# Substitutions in a nanobody designed against YedF

The target was the putative sulfur carrier protein YedF.

Target sequence: MNEKKTIVPDYRLDMVGEPCPYPAVATLEAMPSLKKGEILEVVSDCPQSINNIPLDAKNYGYTVLDIQQDGPTIRYLIQK

Starting nanobody (both chains numbered sequentially): QVQLVESGGGLVQAGGSLRLSCAASGSISSINIMGWYRQAPGKQRELVAAIDSVGMPFYADSVKGRFTISRDNAKNTVYLQMNSLKPGDTAVYYCNLFEILGFSYENYWGQGTQVTVSS

Folding the sequences together gives this model.
């Protein structure tokens, strides 16, 4: 059995409780503070963020390393 | 600290218009979102419209085409132009400033202004 890679984020942005579009906007505002290769974990319970955050990352040239959903909570790992 | 002062609420007949204003004062990060929420009796507070510091707006589906959000960054003031008002728009409207501080954030709220739309 292959063991899953463990990815340890450098920073965390906790947006649980904030409505759309706030998680996506806050993510884009935080990403410039990262150095190349650093990873931001974003946590959101806004349903539309599953569309908005990955699209924004793609458009800005960031890499989405992982998306995990646990009930209403969605966790994103985004690399600069 | 940030303080928010709302104005412009009132009583209006259906089909009418109102313009809400909210001026923010204090130490405000240039990285923020200003917005309007509303809460009708017995209902949860809901986002109506938001606008980021570069002027990109967002609207709830229920108000698209009728409401327009704008901001004046020199005055740290956000506006909500409400046209074609319906009785269902009756609520207390709250100004919000969402301040982004690196990898954290802070919410500031106004005291609320009543909007009542009569038939």
């Amino acid at each position: 059995m292959n063991e899953k890679k463990t990815i340890v984020p450098d920073y965390r942005l906790d947006m649980v409780g904030e409505p759309c579009p706030y998680p996506a906007v806050a993510t884009l505002e935080a990403m410039p503070s990262l150095k190349k290769g650093e990873i931001l974990e974003v946590v959101s319970d806004c349903p539309q963020s599953i569309n908005n955050i990955p699209l924004d990352a793609k458009n800005y040239g960031y890499t989405v390393l992982d998306i995990q959903q646990d009930g209403p909570t969605i966790r994103y790992l985004i690399q600069k | 600290q940030v303080q928010l002062v709302e104005s412009g609420g009132g009583l209006v007949q259906a089909g009418g218009s109102l313009r809400l204003s909210c001026a923010a004062s204090g130490s405000i990060s240039s990285i923020n979102i200003m917005g309007w929420y509303r809460q009708a009796p017995g209902k949860q507070r809901e986002l109506v419209a938001a606008i980021d510091s570069v002027g990109m707006p967002f609207y709830a589906d229920s108000v698209k085409g009728r409401f327009t959000i704008s901001r004046d960054n020199a005055k740290n003031t956000v506006y909500l132009q409400m046209n074609s008002l319906k009785p269902g728009d009756t609520a207390v409207y709250y100004c919000n400033l969402f301040e982004i501080l690196g990898f954290s954030y802070e919410n500031y709220w106004g005291q609320g202004t009543q909007v009542t739309v009569s038939s």

All structures were predicted, and every binding outcome was computed from them rather than measured.

Mutant 1. With I31A in CDR1, predicted association with the target was favored over the starting design. Alanine lay against target E29 just as isoleucine had, so the contacts did not explain the gain, though the larger hydrophobic group may have offered little beside a charged residue. I31A was carried forward.

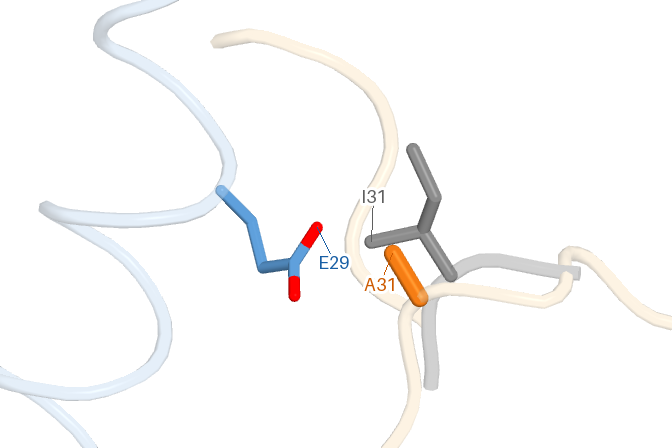
I31A beside target E29, with the old side chain in gray, the new one in orange and target residues in blue. Throughout, dashed lines are the polar contacts of just the one model drawn; only those that persist from model to model count as bonds in the text.

Mutant 2. Following F98W in CDR3, the target was predicted to be bound far worse than by the running best. Phenylalanine had rested against target M15, E18 and Y22, whereas tryptophan exchanged E18 for A26. Hydrogen bonds from binder N96 to target Y22 and binder N107 to target E18 also disappeared, suggesting that the larger ring disturbed its surroundings.

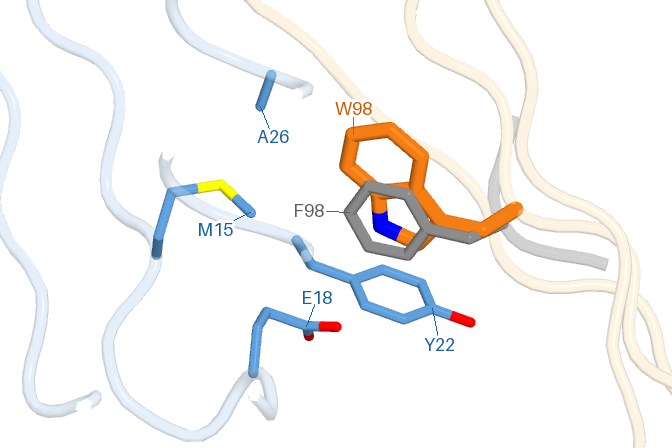
F98W with target M15, E18, Y22 and A26.

Mutant 3. With the running best as the baseline, S104R in CDR3 left predicted affinity about level. Serine and arginine both only grazed target L13, and the added charge found no partner. S104 was retained.

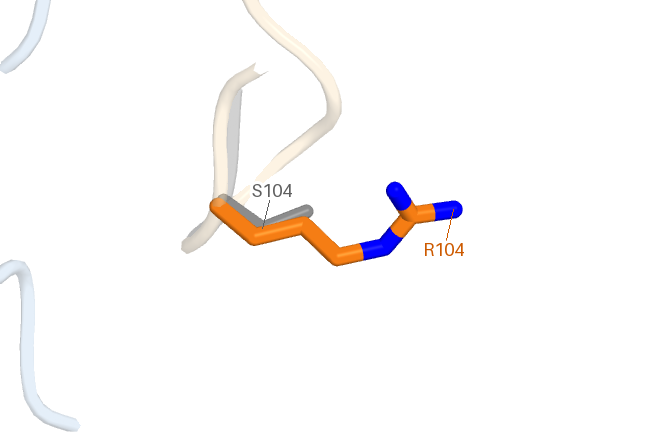
S104R, with no target residue near enough to draw.

Mutant 4. Bearing F103D in CDR3, the binder was predicted to bind far less strongly. Phenylalanine had covered a largely hydrophobic patch formed by target Y11, A30, S33, L34 and L40, and the mutant could not be placed reliably on the target. Stripping water from a carboxylate on such a surface was probably too costly.

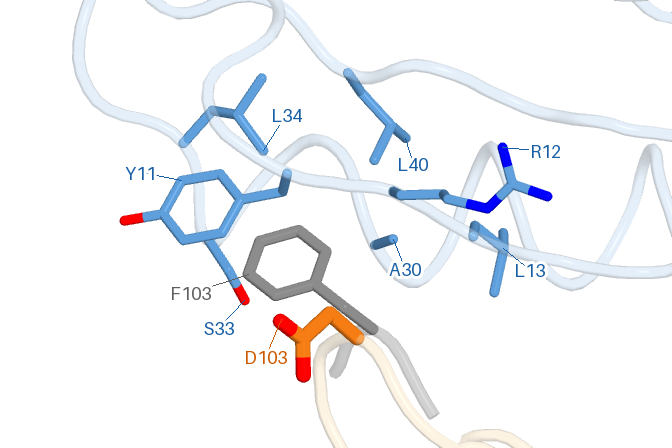
F103D laid onto the earlier design's pose, with target Y11, A30, S33, L34 and L40.

Mutant 5. The S104L variant's modelled grip on the target was looser than before. Serine's marginal contact with target L13 gave way to no consistent contact at all. So small a change hardly explained the loss, although a position that accepted serine and arginine may have preferred a polar, solvent-facing residue.

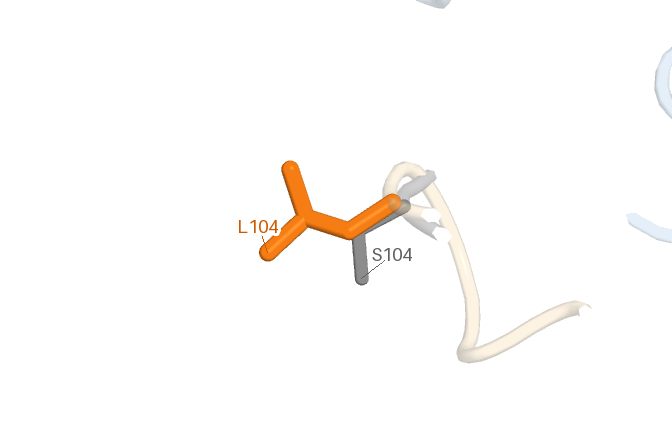
S104L, with no target residue within drawing range.

Mutant 6. The computed call for F58Y in CDR2 was that binding stayed flat. Both rings lay against target C20 and P21, and the added hydroxyl gained no interaction. The running best kept F58.

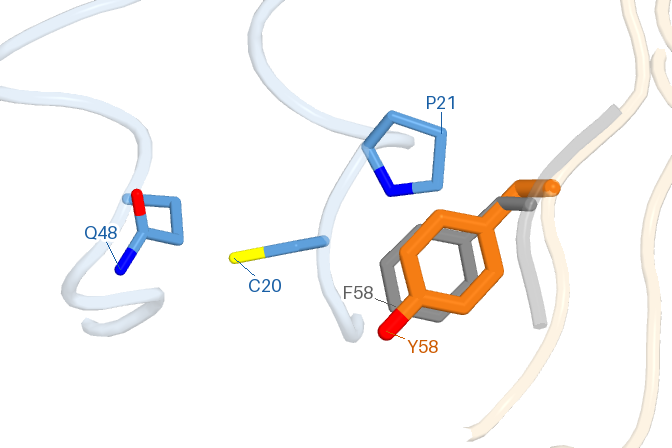
F58Y with target C20, P21 and Q48.

Mutant 7. For the binder carrying F98I, predicted association was heavily disfavored relative to the running best. Of phenylalanine's partners, target M15, E18 and Y22, isoleucine reached only Y22. As with tryptophan, hydrophobicity alone was insufficient, and the site appeared to need a shape that could span all three.

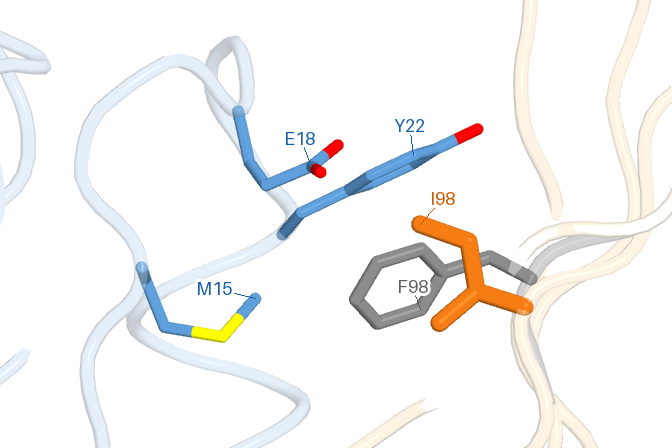
F98I with target M15, E18 and Y22.

Mutant 8. Following F103E, the target was expected to be bound much worse than by the running best. The ring's contacts around target Y11, L34 and L40 were replaced by no dependable binding arrangement. Glutamate's extra length did not rescue the acid, which again suggested that this patch rejected negative charge.

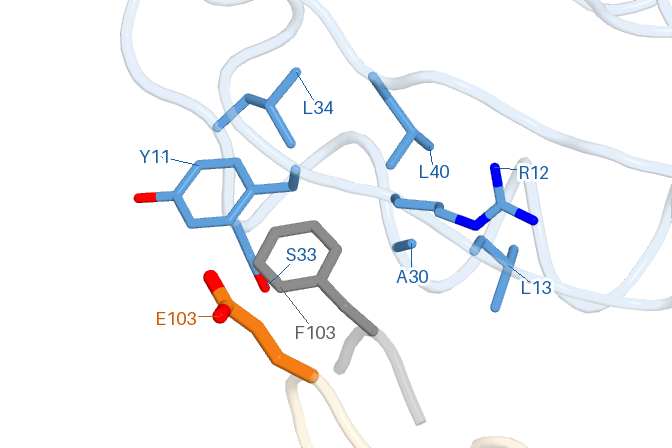
F103E overlaid on the earlier design's pose, with target Y11, A30, S33, L34 and L40.

Mutant 9. Relative to the running best, F103V raised predicted affinity. Valine kept target Y11 and L40 but gave up A30, S33 and L34. Nearby, binder Y105 gained contact with target L13, while binder N96 lost its hydrogen bond to target Y22. A compact hydrophobic group may have let CDR3 settle more comfortably while still suiting the patch that disfavored both acids. F103V joined I31A in the running best.

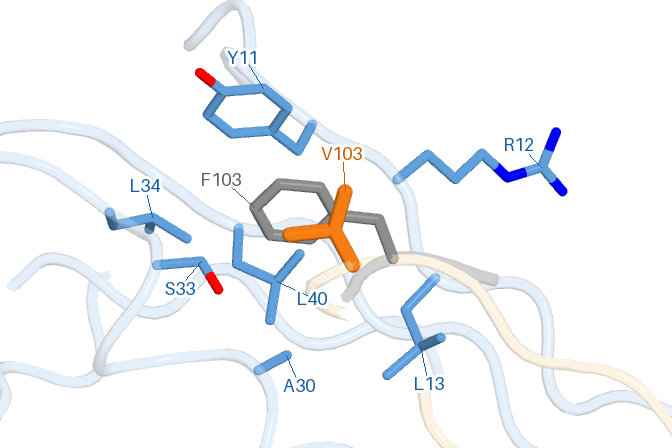
F103V with target Y11, A30, S33, L34 and L40.

Mutant 10. Bearing F58Y in CDR2 with G102Q and N107H in CDR3, the binder was predicted to bind less strongly. Y58 kept target P21 but lost C20, and Q102 pressed against target S33, where glycine had only brushed A30 and S33. H107 preserved the hydrogen bond to target E18 and added close contact with E18 and Y22. Binder Y105 gained a hydrogen bond to target E18, while binder F98 lost touch with that residue. F58Y alone had been neutral, which cast suspicion on the CDR3 substitutions without separating them.

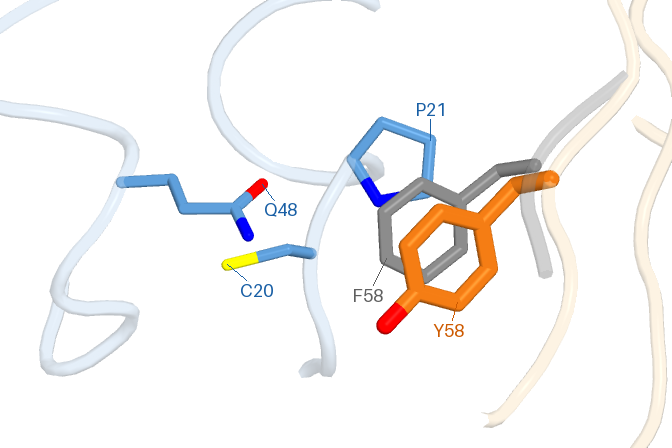
F58Y with target C20, P21 and Q48.

Mutant 11. With A31I, F58Y and F98E together, the modelled grip was far looser than before. The original residues had touched target E29, the C20–P21 loop, and the surface formed by M15, E18, Y22 and A26, respectively, but the mutant's placement was uncertain. F98E was the likeliest cause, since it would put an acid among hydrophobic groups and beside target E18. It was not tested alone, however, and A31I also undid an earlier gain.

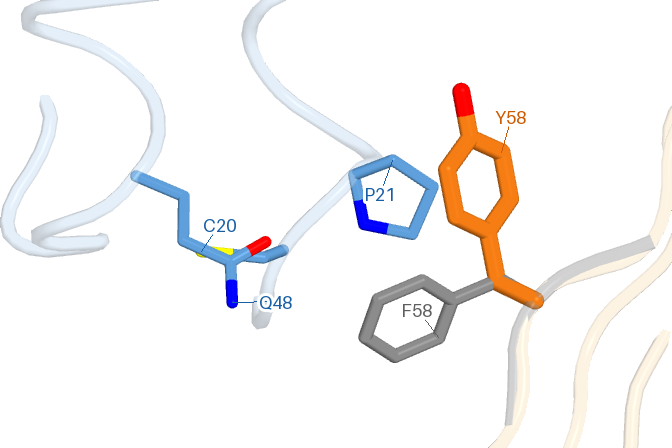
F58Y laid onto the earlier design's pose, with target C20, P21 and Q48.

Mutant 12. For I33L in CDR1, the computed call was essentially unchanged binding. Leucine kept target V25 but lost Y22. Meanwhile binder N96 regained its hydrogen bond to target Y22 and binder I100 reached target V25, perhaps compensating. I33 stayed in place.

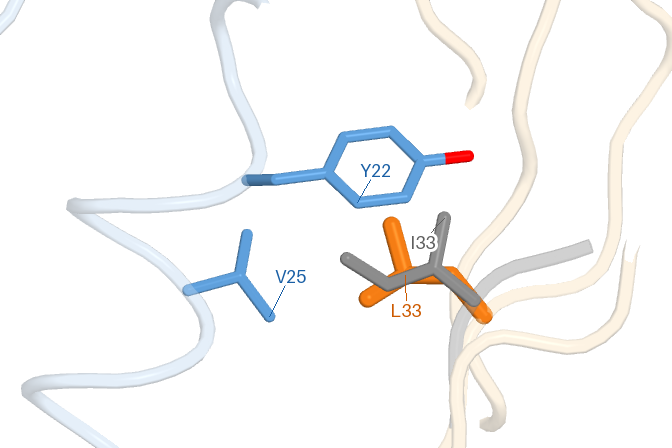
I33L with target Y22 and V25.

Mutant 13. With I100L in CDR3, predicted association was disfavored relative to the running best. Isoleucine had sat against A26 and E29 on the target helix, whereas leucine shifted to E29 and A30. Losing the snug contact with A26 may have accounted for the decline in this background.

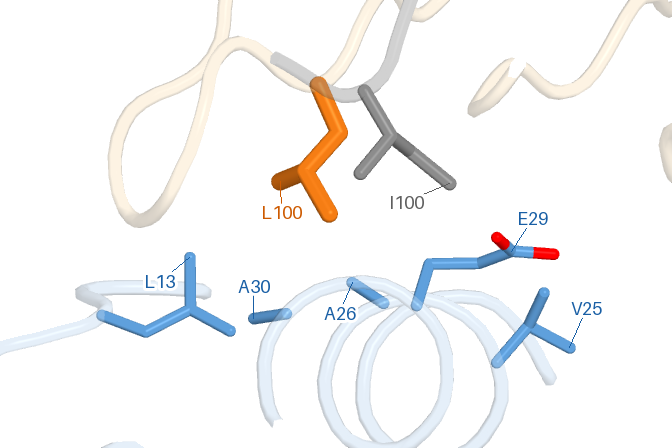
I100L with target L13, V25, A26, E29 and A30.

Mutant 14. Following G102Y in CDR3, the target was predicted to be bound far worse. Glycine had skimmed target A30 and S33, and tyrosine leaned on S33, as glutamine had in mutant 10. The contacts gave no clear reason for so large a loss. The loop may have needed glycine's small size or backbone freedom.

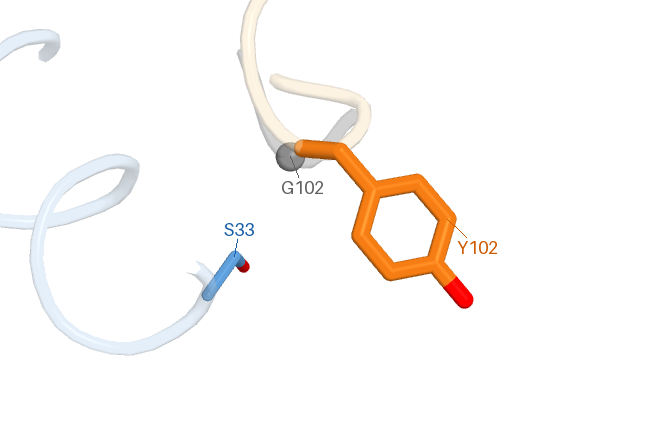
G102Y beside target S33.

Mutant 15. Against the running best, combining I33L, F58V and Y105F lowered predicted affinity sharply. Previously, I33 had met target Y22 and V25, F58 had covered target C20 and P21, and Y105 in CDR3 had touched target L13 and M15 while hydrogen bonding to the D14 backbone. The mutant yielded no trustworthy complex. I33L alone had been tolerated, so the missing ring at 58, the missing hydroxyl at 105, or both were plausible causes.

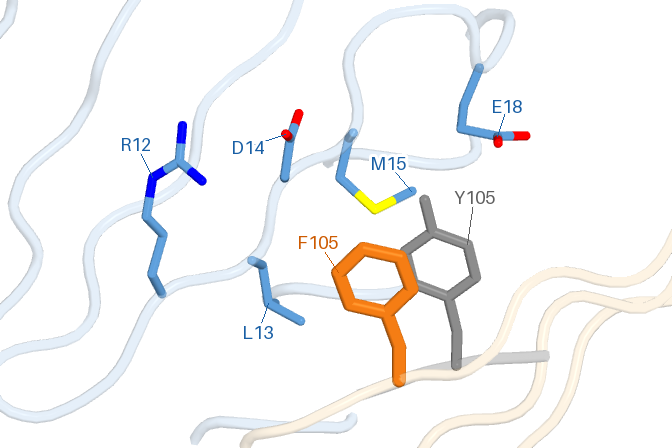
Y105F with target R12, L13, D14, M15 and E18.

Mutant 16. Bearing A50W in CDR2, the binder was expected to bind much less strongly. Alanine had sat directly against target Y22, and with tryptophan no convincing docked arrangement emerged. The small methyl group probably left room for the target's ring, which an indole would have crowded out.

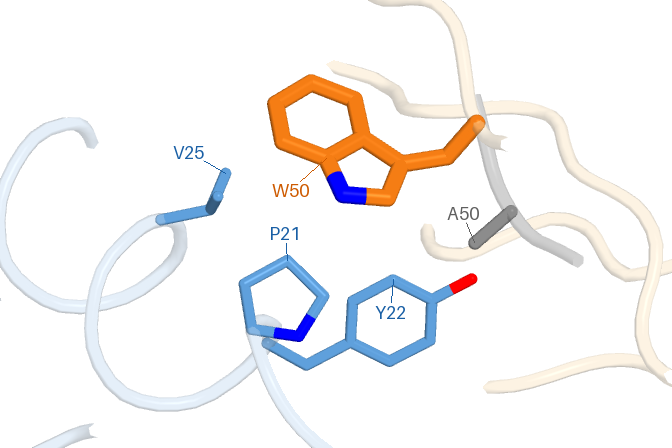
A50W with target P21, Y22 and V25.

Mutant 17. With M56R in CDR2 plus F98M and I100L in CDR3, the modelled grip was tighter than before. Binder M56 had made no lasting contact, whereas arginine formed a salt bridge with target D56. Flexible M98 lost target A26 but still spanned M15, E18 and Y22, as tryptophan and isoleucine had not. L100 held target A26 and E29 and added A30, so it now kept the contact it had lost when introduced alone. Binder I33 gained target A26 and E29, binder A31 lost target E29, and binder D52 came near that same acid, a potential repulsion. This mutant alone could not apportion credit, and all three substitutions were carried forward.

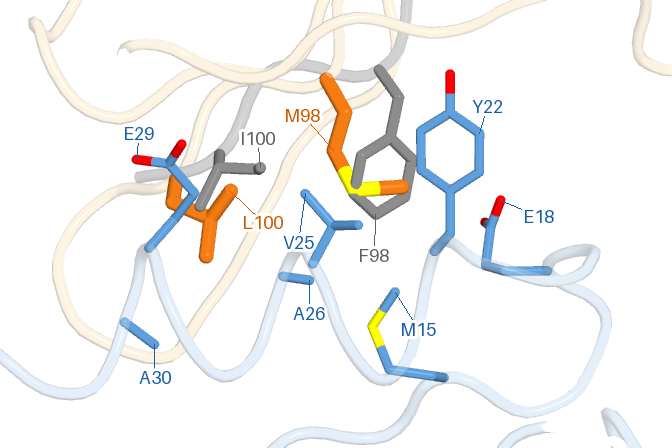
F98M and I100L with target M15, E18, Y22, V25, A26, E29 and A30.

Mutant 18. The computed call for the reversion R56M was that binding went down. The salt bridge to target D56 vanished, and methionine found no stable partner. Binder I33 also lost target A26 and E29, and binder S53 lost a backbone hydrogen bond with target E29. This isolated a contribution from arginine, which seemed both to pair with the acid and to steady neighboring contacts. R56 was retained.

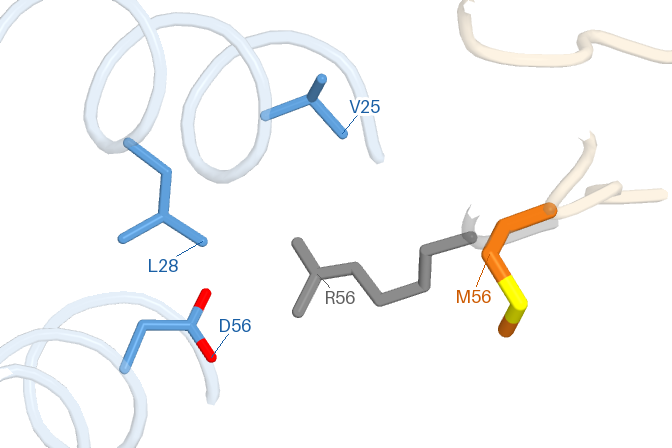
R56M with target V25, L28 and D56.

The best design overall was mutant 17, carrying I31A, M56R, F98M, I100L and F103V. It was predicted to bind far better than the starting nanobody, and its interface was modelled with confidence.

Final sequence: QVQLVESGGGLVQAGGSLRLSCAASGSISSANIMGWYRQAPGKQRELVAAIDSVGRPFYADSVKGRFTISRDNAKNTVYLQMNSLKPGDTAVYYCNLMELLGVSYENYWGQGTQVTVSS

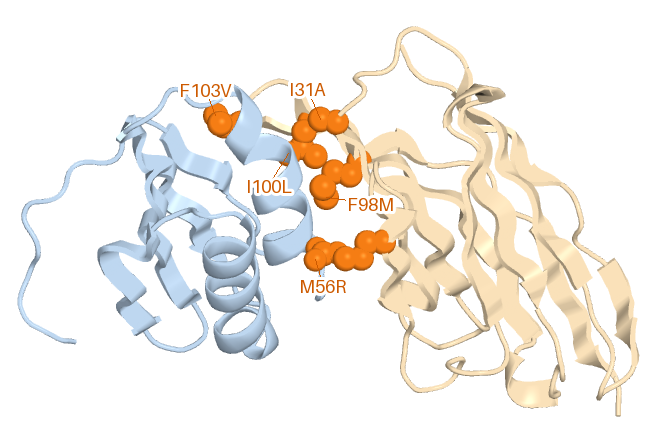
The final complex, with the target in pale blue, the binder in pale orange and side chains that differ from the start as orange spheres.

The predictions favored hydrophobic side chains of carefully matched size. Binder position 98 suited phenylalanine or, in the final combination, methionine, reaching across target M15, E18 and Y22. Position 103 preferred valine against target Y11 and L40, while position 50 suited a small residue beside target Y22. Aliphatic residues at binder 33 and 100 covered the target helix around V25, A26 and E29, with leucine at 100 appearing in an improved design only alongside M56R and F98M. An aromatic ring at binder 58 met target P21, and framework Y37 and L47, which were never varied, met target P19.

Among polar contacts, the models most clearly favored binder R56 opposite target D56. The final model also had hydrogen bonds from binder Y105 to target E18 and the D14 backbone, binder N107 to target E18, binder N96 to target Y22, and binder S53 to target E29, though none was tested in isolation. Alanine was preferred at binder 31, glycine at 102 and a polar residue at 104. The predictions argued against acids at 103 and probably 98, tryptophan or isoleucine at 98, and bulky rings at 50 or 102.